The starting design was a small helical binder set against an AraC family transcriptional regulator from Streptomyces.

Target sequence: RAGRQVGLSDRQFAAVRELIDARLSEPLSLEDLASAAGLGVSQFARRFKARVGCPPHRYLVRVRVEQAARLLRAGSMPIAQVAAACGFSHQEHLSRVVRAHFGTTPAALRREG

Starting binder: MRSFFAKIRDDDDAELLFAYAAGVGAPSDGRRARRILARYSPEDRRLFERNFDEFIREYLAAA

Predicted structure:
């Protein structure tokens, strides 16, 4: 599995990660991520999975929900604003992902903080 | 297991539908997701759209 497919280089992955970090609150297409690596979409998806161990959208959601958890535990930002700040289309999408990823609710994460 | 997730055979399709259900991605990703859904019956599309929570949970558990 690992190593049989050529993965992203360190430079390519760094470029993708920098884009995600810089535009976390904004729409990011698969094309945007692929362009950061200098690749077409199909080759990017294969090489990303080879390097990271999961597909690009799964990785993006993980980065976003983990940042959302940090904001919720910090305790001051309204949940709708947390969703917007982390690139979720609506508060209900954030709530779904938090439940699926953490097994709890945004309100519960806030109380933990 | 009678979920819509179980009917998806293409990993790339599952990823795009996951992004759609999670409310992330760009409008172009959403257009691609809707093109994928057009291949399924109205009943299957409705099953997916009513059960985003279940699809997301199953996708994350499968990885």
């Amino acid at each position: 599995r690992a190593g049989r497919q050529v993965g992203l280089s360190d430079r390519q992955f760094a470029a993708v990660r920098e884009l995600i970090d810089a535009r976390l609150s904004e729409p990011l297409s698969l094309e945007d991520l692929a362009s950061a690596a200098g690749l077409g979409v199909s080759q990017f998806a294969r090489r990303f999975k080879a390097r990271v161990g999961c597909p690009p959208h799964r990785y993006l959601v993980r980065v976003r929900v983990e940042q959302a958890a940090r904001l919720l535990r910090a305790g001051s930002m309204p949940i709708a604003q947390v969703a917007a700040a982390c690139g979720f289309s609506h508060q209900e999408h954030l709530s779904r992902v938090v439940r699926a990823h953490f097994g709890t609710t945004p309100a519960a994460l806030r109380r933990e903080g | 297991m009678r979920s819509f997730f179980a009917k998806i055979r293409d990993d790339d399709d599952a990823e795009l539908l996951f992004a759609y259900a999670a409310g992330v991605g760009a409008p172009s990703d959403g257009r691609r997701a809707r093109r994928i859904l057009a291949r399924y019956s109205p009943e299957d599309r409705r099953l997916f759209e009513r059960n985003f929570d279940e699809f997301i949970r199953e996708y994350l558990a499968a990885a």

The binder's first helix lay across target P55, H57, R58 and V61. The loop after it ran past target F88 and S89, the second helix approached target S29, and the fourth rested against target R58, R96, R99 and A100. All structures and outcomes here came from computed predictions, and no affinity was measured. Each variant was made from the best design so far, the template, and compared with it.

The first variant combined A21S and A22E, and predicted affinity fell sharply. These alanines in the first helix had only grazed the target, A21 near target H93 and R96, and A22 near target V61, F88, H93 and V97. The variant could not be placed reliably. A glutamate may have been hard to fit into such greasy surroundings, but the serine could also have contributed.

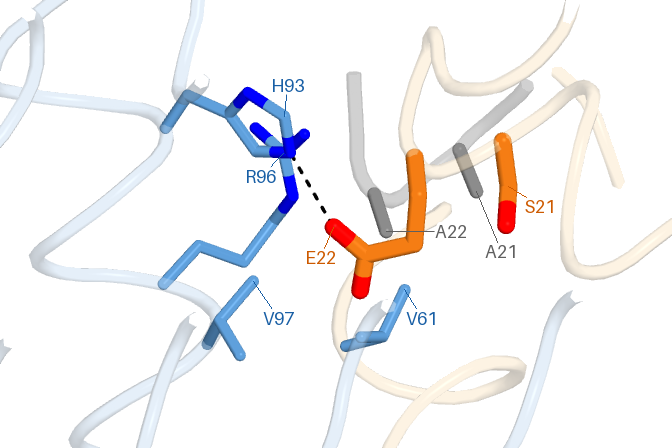
A21S and A22E are shown near target V61, H93, R96 and V97, with old side chains gray, new ones orange and target residues blue. Dashes in these pictures mark polar contacts in a single prediction; the text counts only contacts that most of the models share.

D29A left predicted affinity about the same. In the binder's second helix, the aspartate had touched target S29 and hydrogen-bonded to target H57, while alanine made no lasting contact. That bond apparently added little on balance. The template kept D29.

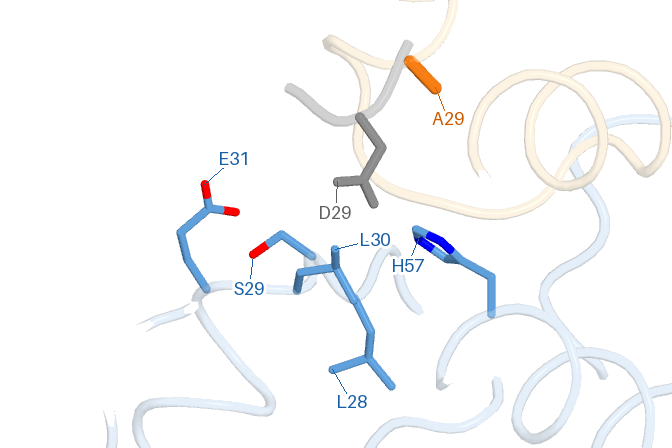
D29A is shown with target L28, S29, L30, E31 and H57.

The replacement D11S was predicted to weaken binding. This first-helix aspartate had just brushed target K49, and serine lost that touch. Opposite charges attract even without close contact, so the acid may have been helping from a distance.

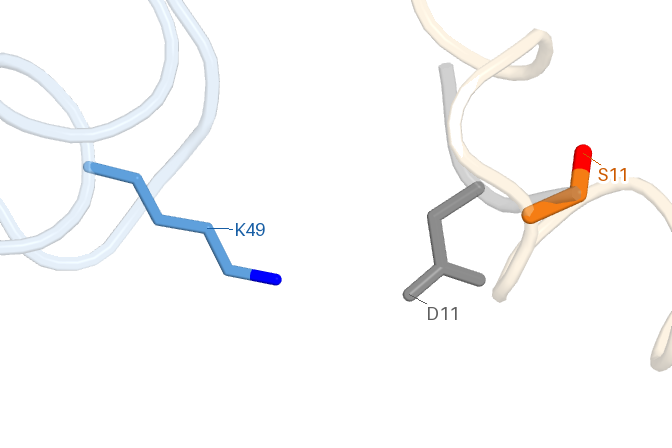
D11S is shown beside target K49.

With E15L, the modelled interaction got much weaker. Also in the first helix, the glutamate had lain against target P55 and H57, hydrogen-bonding to both the backbone and the side chain of the histidine. Leucine cannot make those bonds with its side chain, and no dependable binding arrangement emerged. The site seemed to need a hydrogen-bond acceptor.

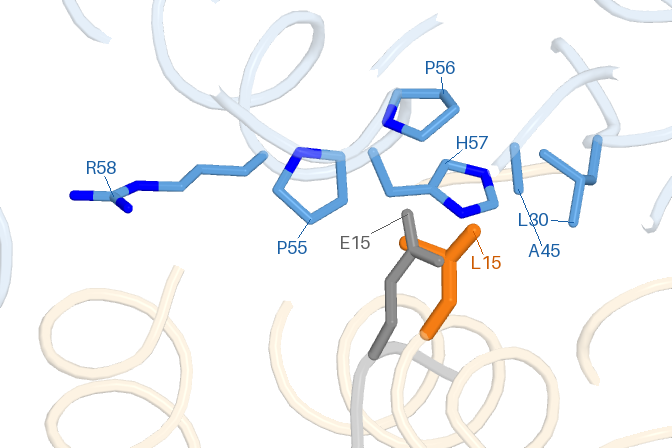
E15L is shown among target L30, A45, P55, P56, H57 and R58.

A63E made no real difference to predicted affinity. The binder's terminal alanine had rested on target R58, whereas glutamate only skimmed target K49 and R58. It formed no salt bridge, perhaps because a chain end moves too freely, and it was not kept.

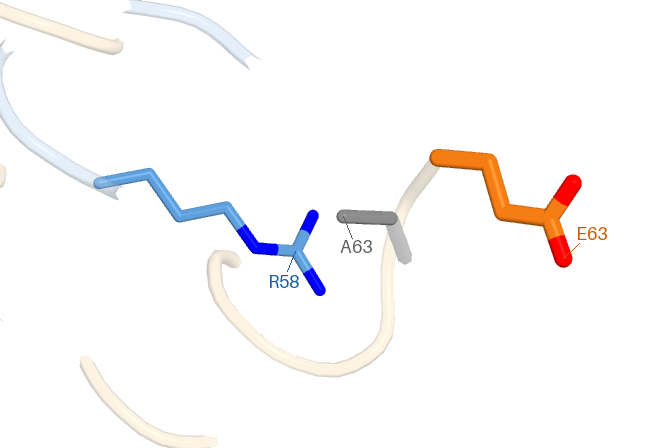
A63E is shown next to target R58.

D53E was computed to be favorable. From the fourth helix, aspartate had formed salt bridges with target R96 and R99 while leaning on R96. Glutamate bridged only to R99 but lay against both arginines, and binder L60 gained contact with target H101. The extra methylene probably let the acid fit more snugly while keeping its charge. This variant became the template.

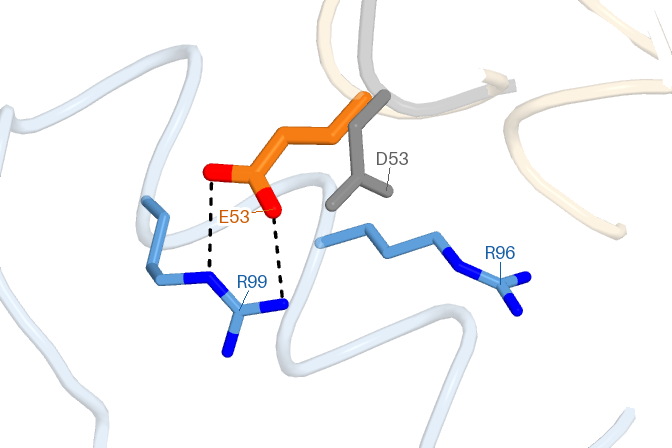
D53E is shown with target R96 and R99.

Predicted affinity decreased steeply with E53P. The glutamate's contacts with target R96 and R99 gave way to a complex too uncertain to interpret. Proline removes the charge and also lacks the backbone NH that a helix relies on, so it may have both broken the salt bridge and distorted the fourth helix.

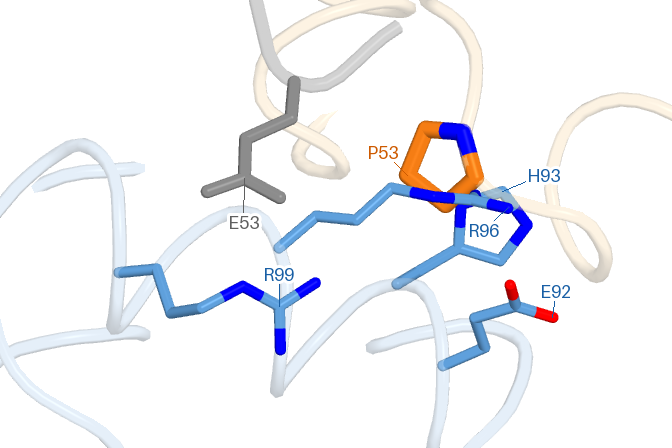
E53P is laid onto the earlier design's pose, near target E92, H93, R96 and R99.

V24T was predicted to strengthen binding. In the loop after the first helix, valine had sat against target V61 and F88. Threonine kept these contacts, reached target R64 and hydrogen-bonded to it through the binder's backbone. Binder A26 and D29 settled against target P27 and H57, respectively, though binder E15 lost its bond to the H57 side chain. Threonine has nearly the shape of valine, and its polarity may have suited a hydrophobic patch edged by arginine. T24 was carried forward.

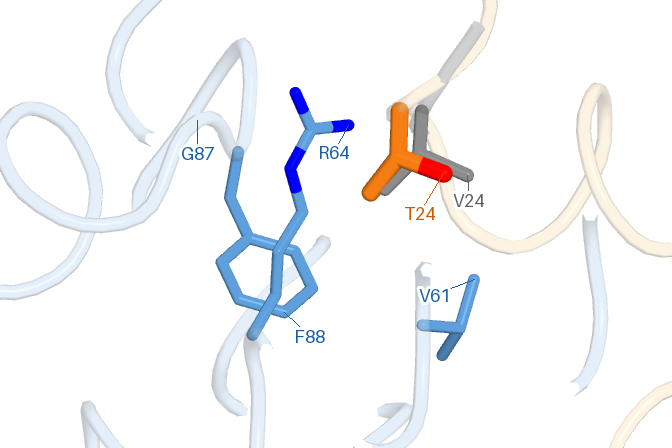
V24T is shown with target V61, R64, G87 and F88.

When A19Q and E53W were made together, predicted affinity fell a long way. Glutamine in the first helix touched target H57, as alanine had. Tryptophan covered target R96, R99 and A100 but gave up the salt bridge, and binder D29 no longer lay against target H57. Losing the acid was a plausible cause, although the glutamine's share could not be separated out.

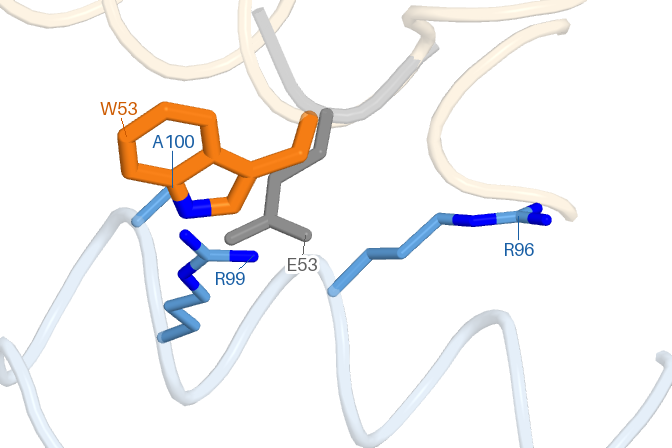
E53W is shown with target R96, R99 and A100.

A19F was computed to be unfavorable. Phenylalanine extended the alanine's contact with target H57 to target L60 and V61. Binder E15 regained its bond to the H57 side chain and binder A22 met target V61, but the loop suffered: binder T24 left target V61 and binder A26 left target P27. Binder D29 also lost its bond to target H57. The ring seemed to win its contacts by displacing its neighbors.

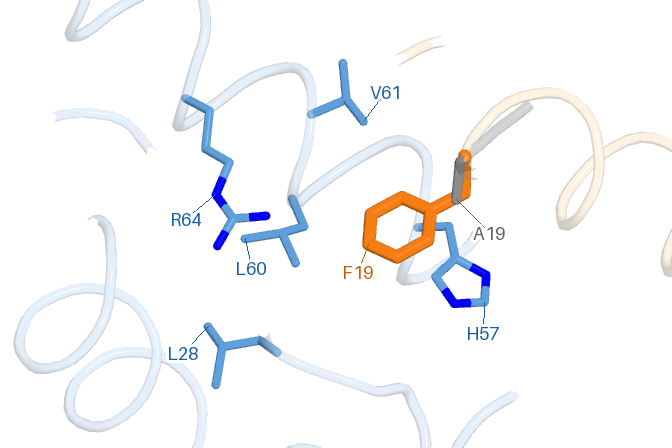
A19F is shown among target L28, H57, L60, V61 and R64.

The next variant paired E15D with A62R, and predicted affinity rose. Aspartate stayed against target P55 and H57 and bonded to the backbone of target R58 as well as H57. A short acid is well suited to accepting bonds from the exposed NH groups at the start of a helix. At the end of the binder's fourth helix, A62 had made no regular contact, while R62 bonded to target R58 through its own backbone. Binder Y59 gained a similar bond and binder S28 bonded to target E31, although binder T24 lost its bond to target R64. Neither replacement could be credited alone, and both entered the template.

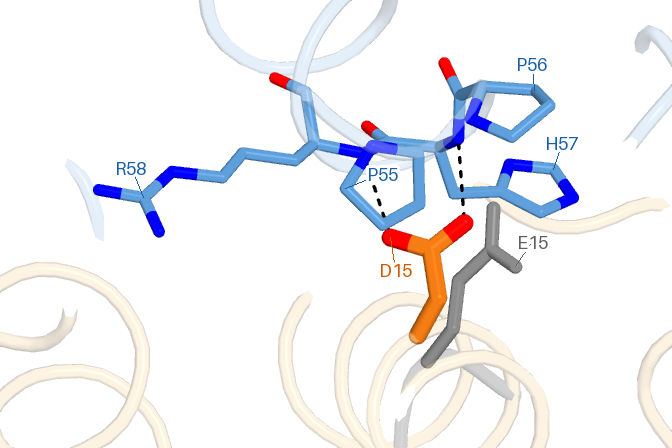
E15D is shown with target P55, P56, H57 and R58.

With G25A and L47H together, the modelled interaction got stronger. The loop glycine had been in faint contact with target H57, and alanine made no consistent contact. Position 47, in the third helix, stayed off the target as either residue. Elsewhere, binder A21 gained a backbone bond to target H93, binder A22 met target V61, and binder D29 shifted its packing from target H57 to L30. Alanine may have stiffened the loop, but the replaced residues' own contacts did not explain the gain. Both were kept.

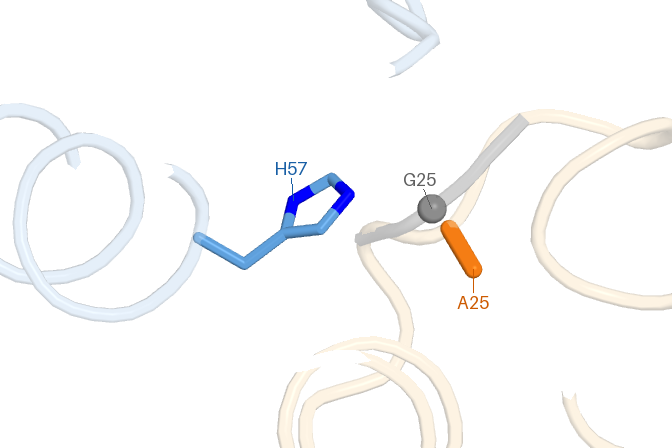
G25A is shown near target H57.

T24Y was predicted to weaken binding greatly. Tyrosine retained the threonine's contacts with target V61, R64 and F88, reached target L60 and hydrogen-bonded to the backbone of target H57. Yet binder F18, A21 and A22 lost their contacts with target R58, H93 and V61, respectively. Where valine and threonine had fitted, the large ring probably pried the first helix away.

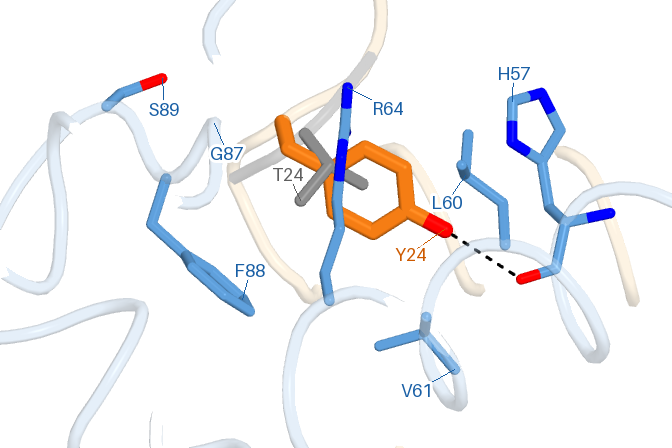
T24Y is shown among target H57, L60, V61, R64, G87, F88 and S89.

D15W brought a large decrease in predicted affinity. Aspartate had bonded to the backbone of target H57 and R58, and with tryptophan the binder found no convincing position. As with leucine, a hydrophobic side chain apparently could not stand in for an acid at this spot.

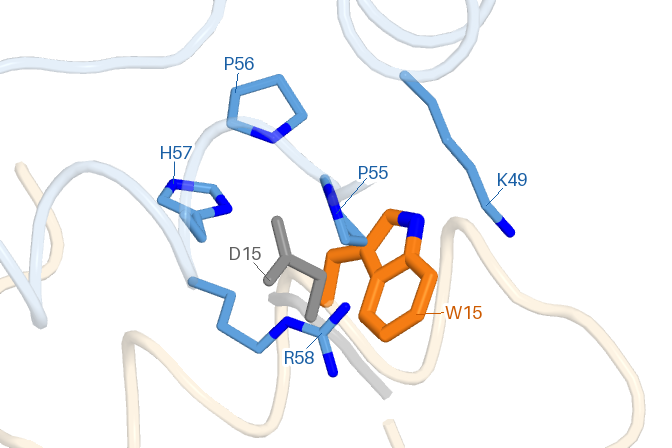
D15W is shown with target K49, P55, P56, H57 and R58.

Predicted affinity fell with R57Y. This arginine in the binder's fourth helix had touched target A100 while sitting close to the like charge of target R99. Tyrosine removed that apparent repulsion and still touched A100, so the contacts did not account for the loss.

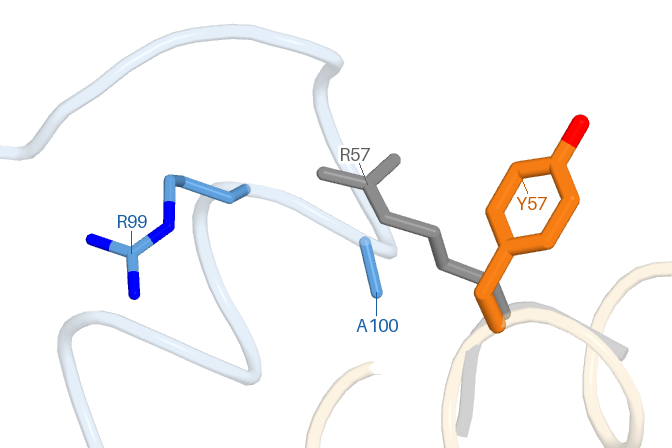
R57Y is shown beside target R99 and A100.

For A63G, the modelled interaction was essentially unchanged. By now the terminal alanine only glanced off target R58, and glycine did the same. As the glutamate had suggested, this side chain seemed to matter little. The template kept alanine.

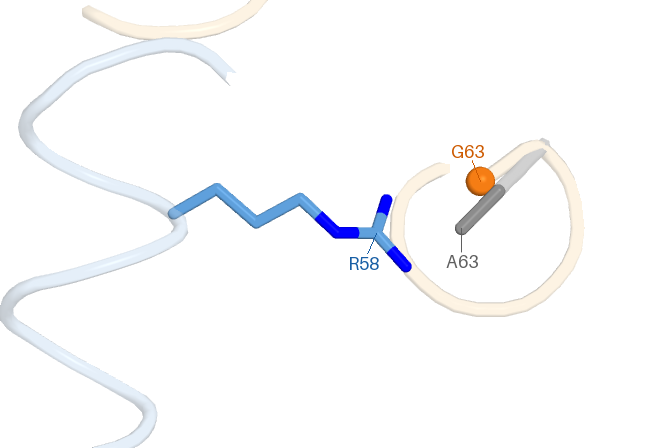
A63G is shown next to target R58.

L60H was computed to be unfavorable. Like the leucine in the fourth helix, histidine lay against target A100 and H101 and made a backbone bond to target R58, but binder E53 no longer rested along target R99. A flat, polar ring may have filled this site less well than leucine and nudged the helix.

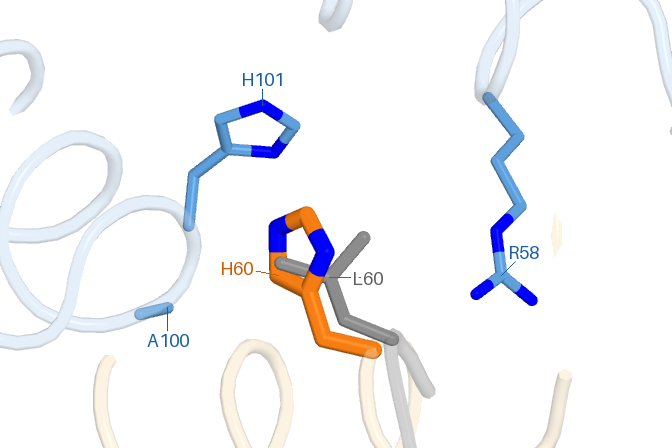
L60H is shown with target R58, A100 and H101.

Combining D29V with I56A made the modelled interaction far weaker. Binder D29 had touched target S29 and L30 and bonded to the L30 backbone and to target H57, despite lying near the like charge of target E31. Valine held none of these contacts. In the fourth helix, I56 had rested on target A100, which alanine scarcely reached. The binder shifted, with its D11 engaging target K49 and P55 and its Y59 bonding to target H57. Meanwhile, binder D12 lost its salt bridge to target K49, and binder D15 lost its hold on target P55 and the H57 backbone. The earlier tolerance of D29A might point toward I56A, but that was a different replacement on a different template, so the cause remained open.

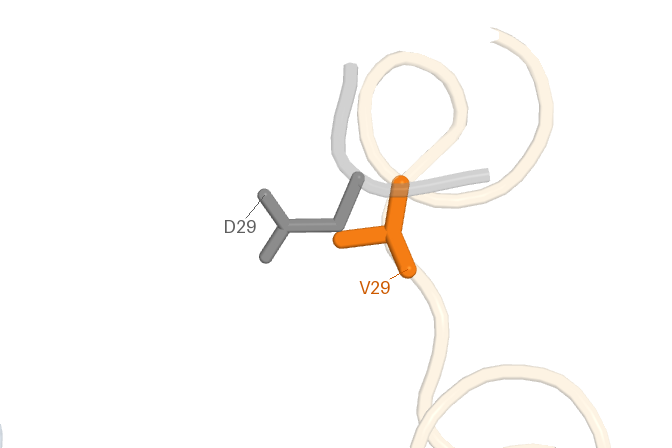
D29V is shown with the old binder laid onto the new pose, and no target residue is close enough to be drawn.

The best design overall carried E15D, V24T, G25A, L47H, D53E and A62R. Its interface was modelled with confidence, and its predicted affinity was far higher than that of the starting design.

Final binder: MRSFFAKIRDDDDADLLFAYAAGTAAPSDGRRARRILARYSPEDRRHFERNFEEFIREYLARA

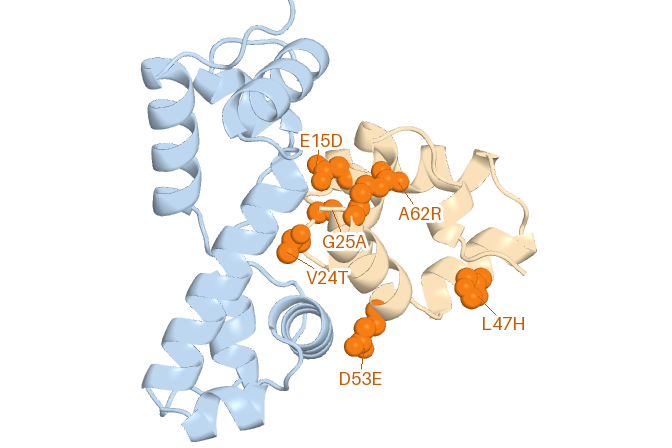
The whole final complex is shown with the target pale blue, the binder pale orange and side chains that differ from the start as orange spheres.

Against this target, the predictions favored acids in specific places: at binder position 15 to meet the backbone of target H57 and R58, glutamate at 53 to pair with target R99, and aspartate at 11 near target K49. They favored compact residues around target H57, V61 and F88, with alanine at binder 19 and threonine at 24, and probably alanines at 21 and 22. Near target A100 and H101, they preferred leucine at binder 60, arginine over tyrosine at 57 and, less certainly, isoleucine at 56. Binder position 63 was tolerant. The replacements to avoid, by these predictions, were hydrophobic side chains at binder 15, proline or probably any loss of the acid at 53, and aromatic rings at 19 or 24, which made new contacts at the expense of their neighbors'.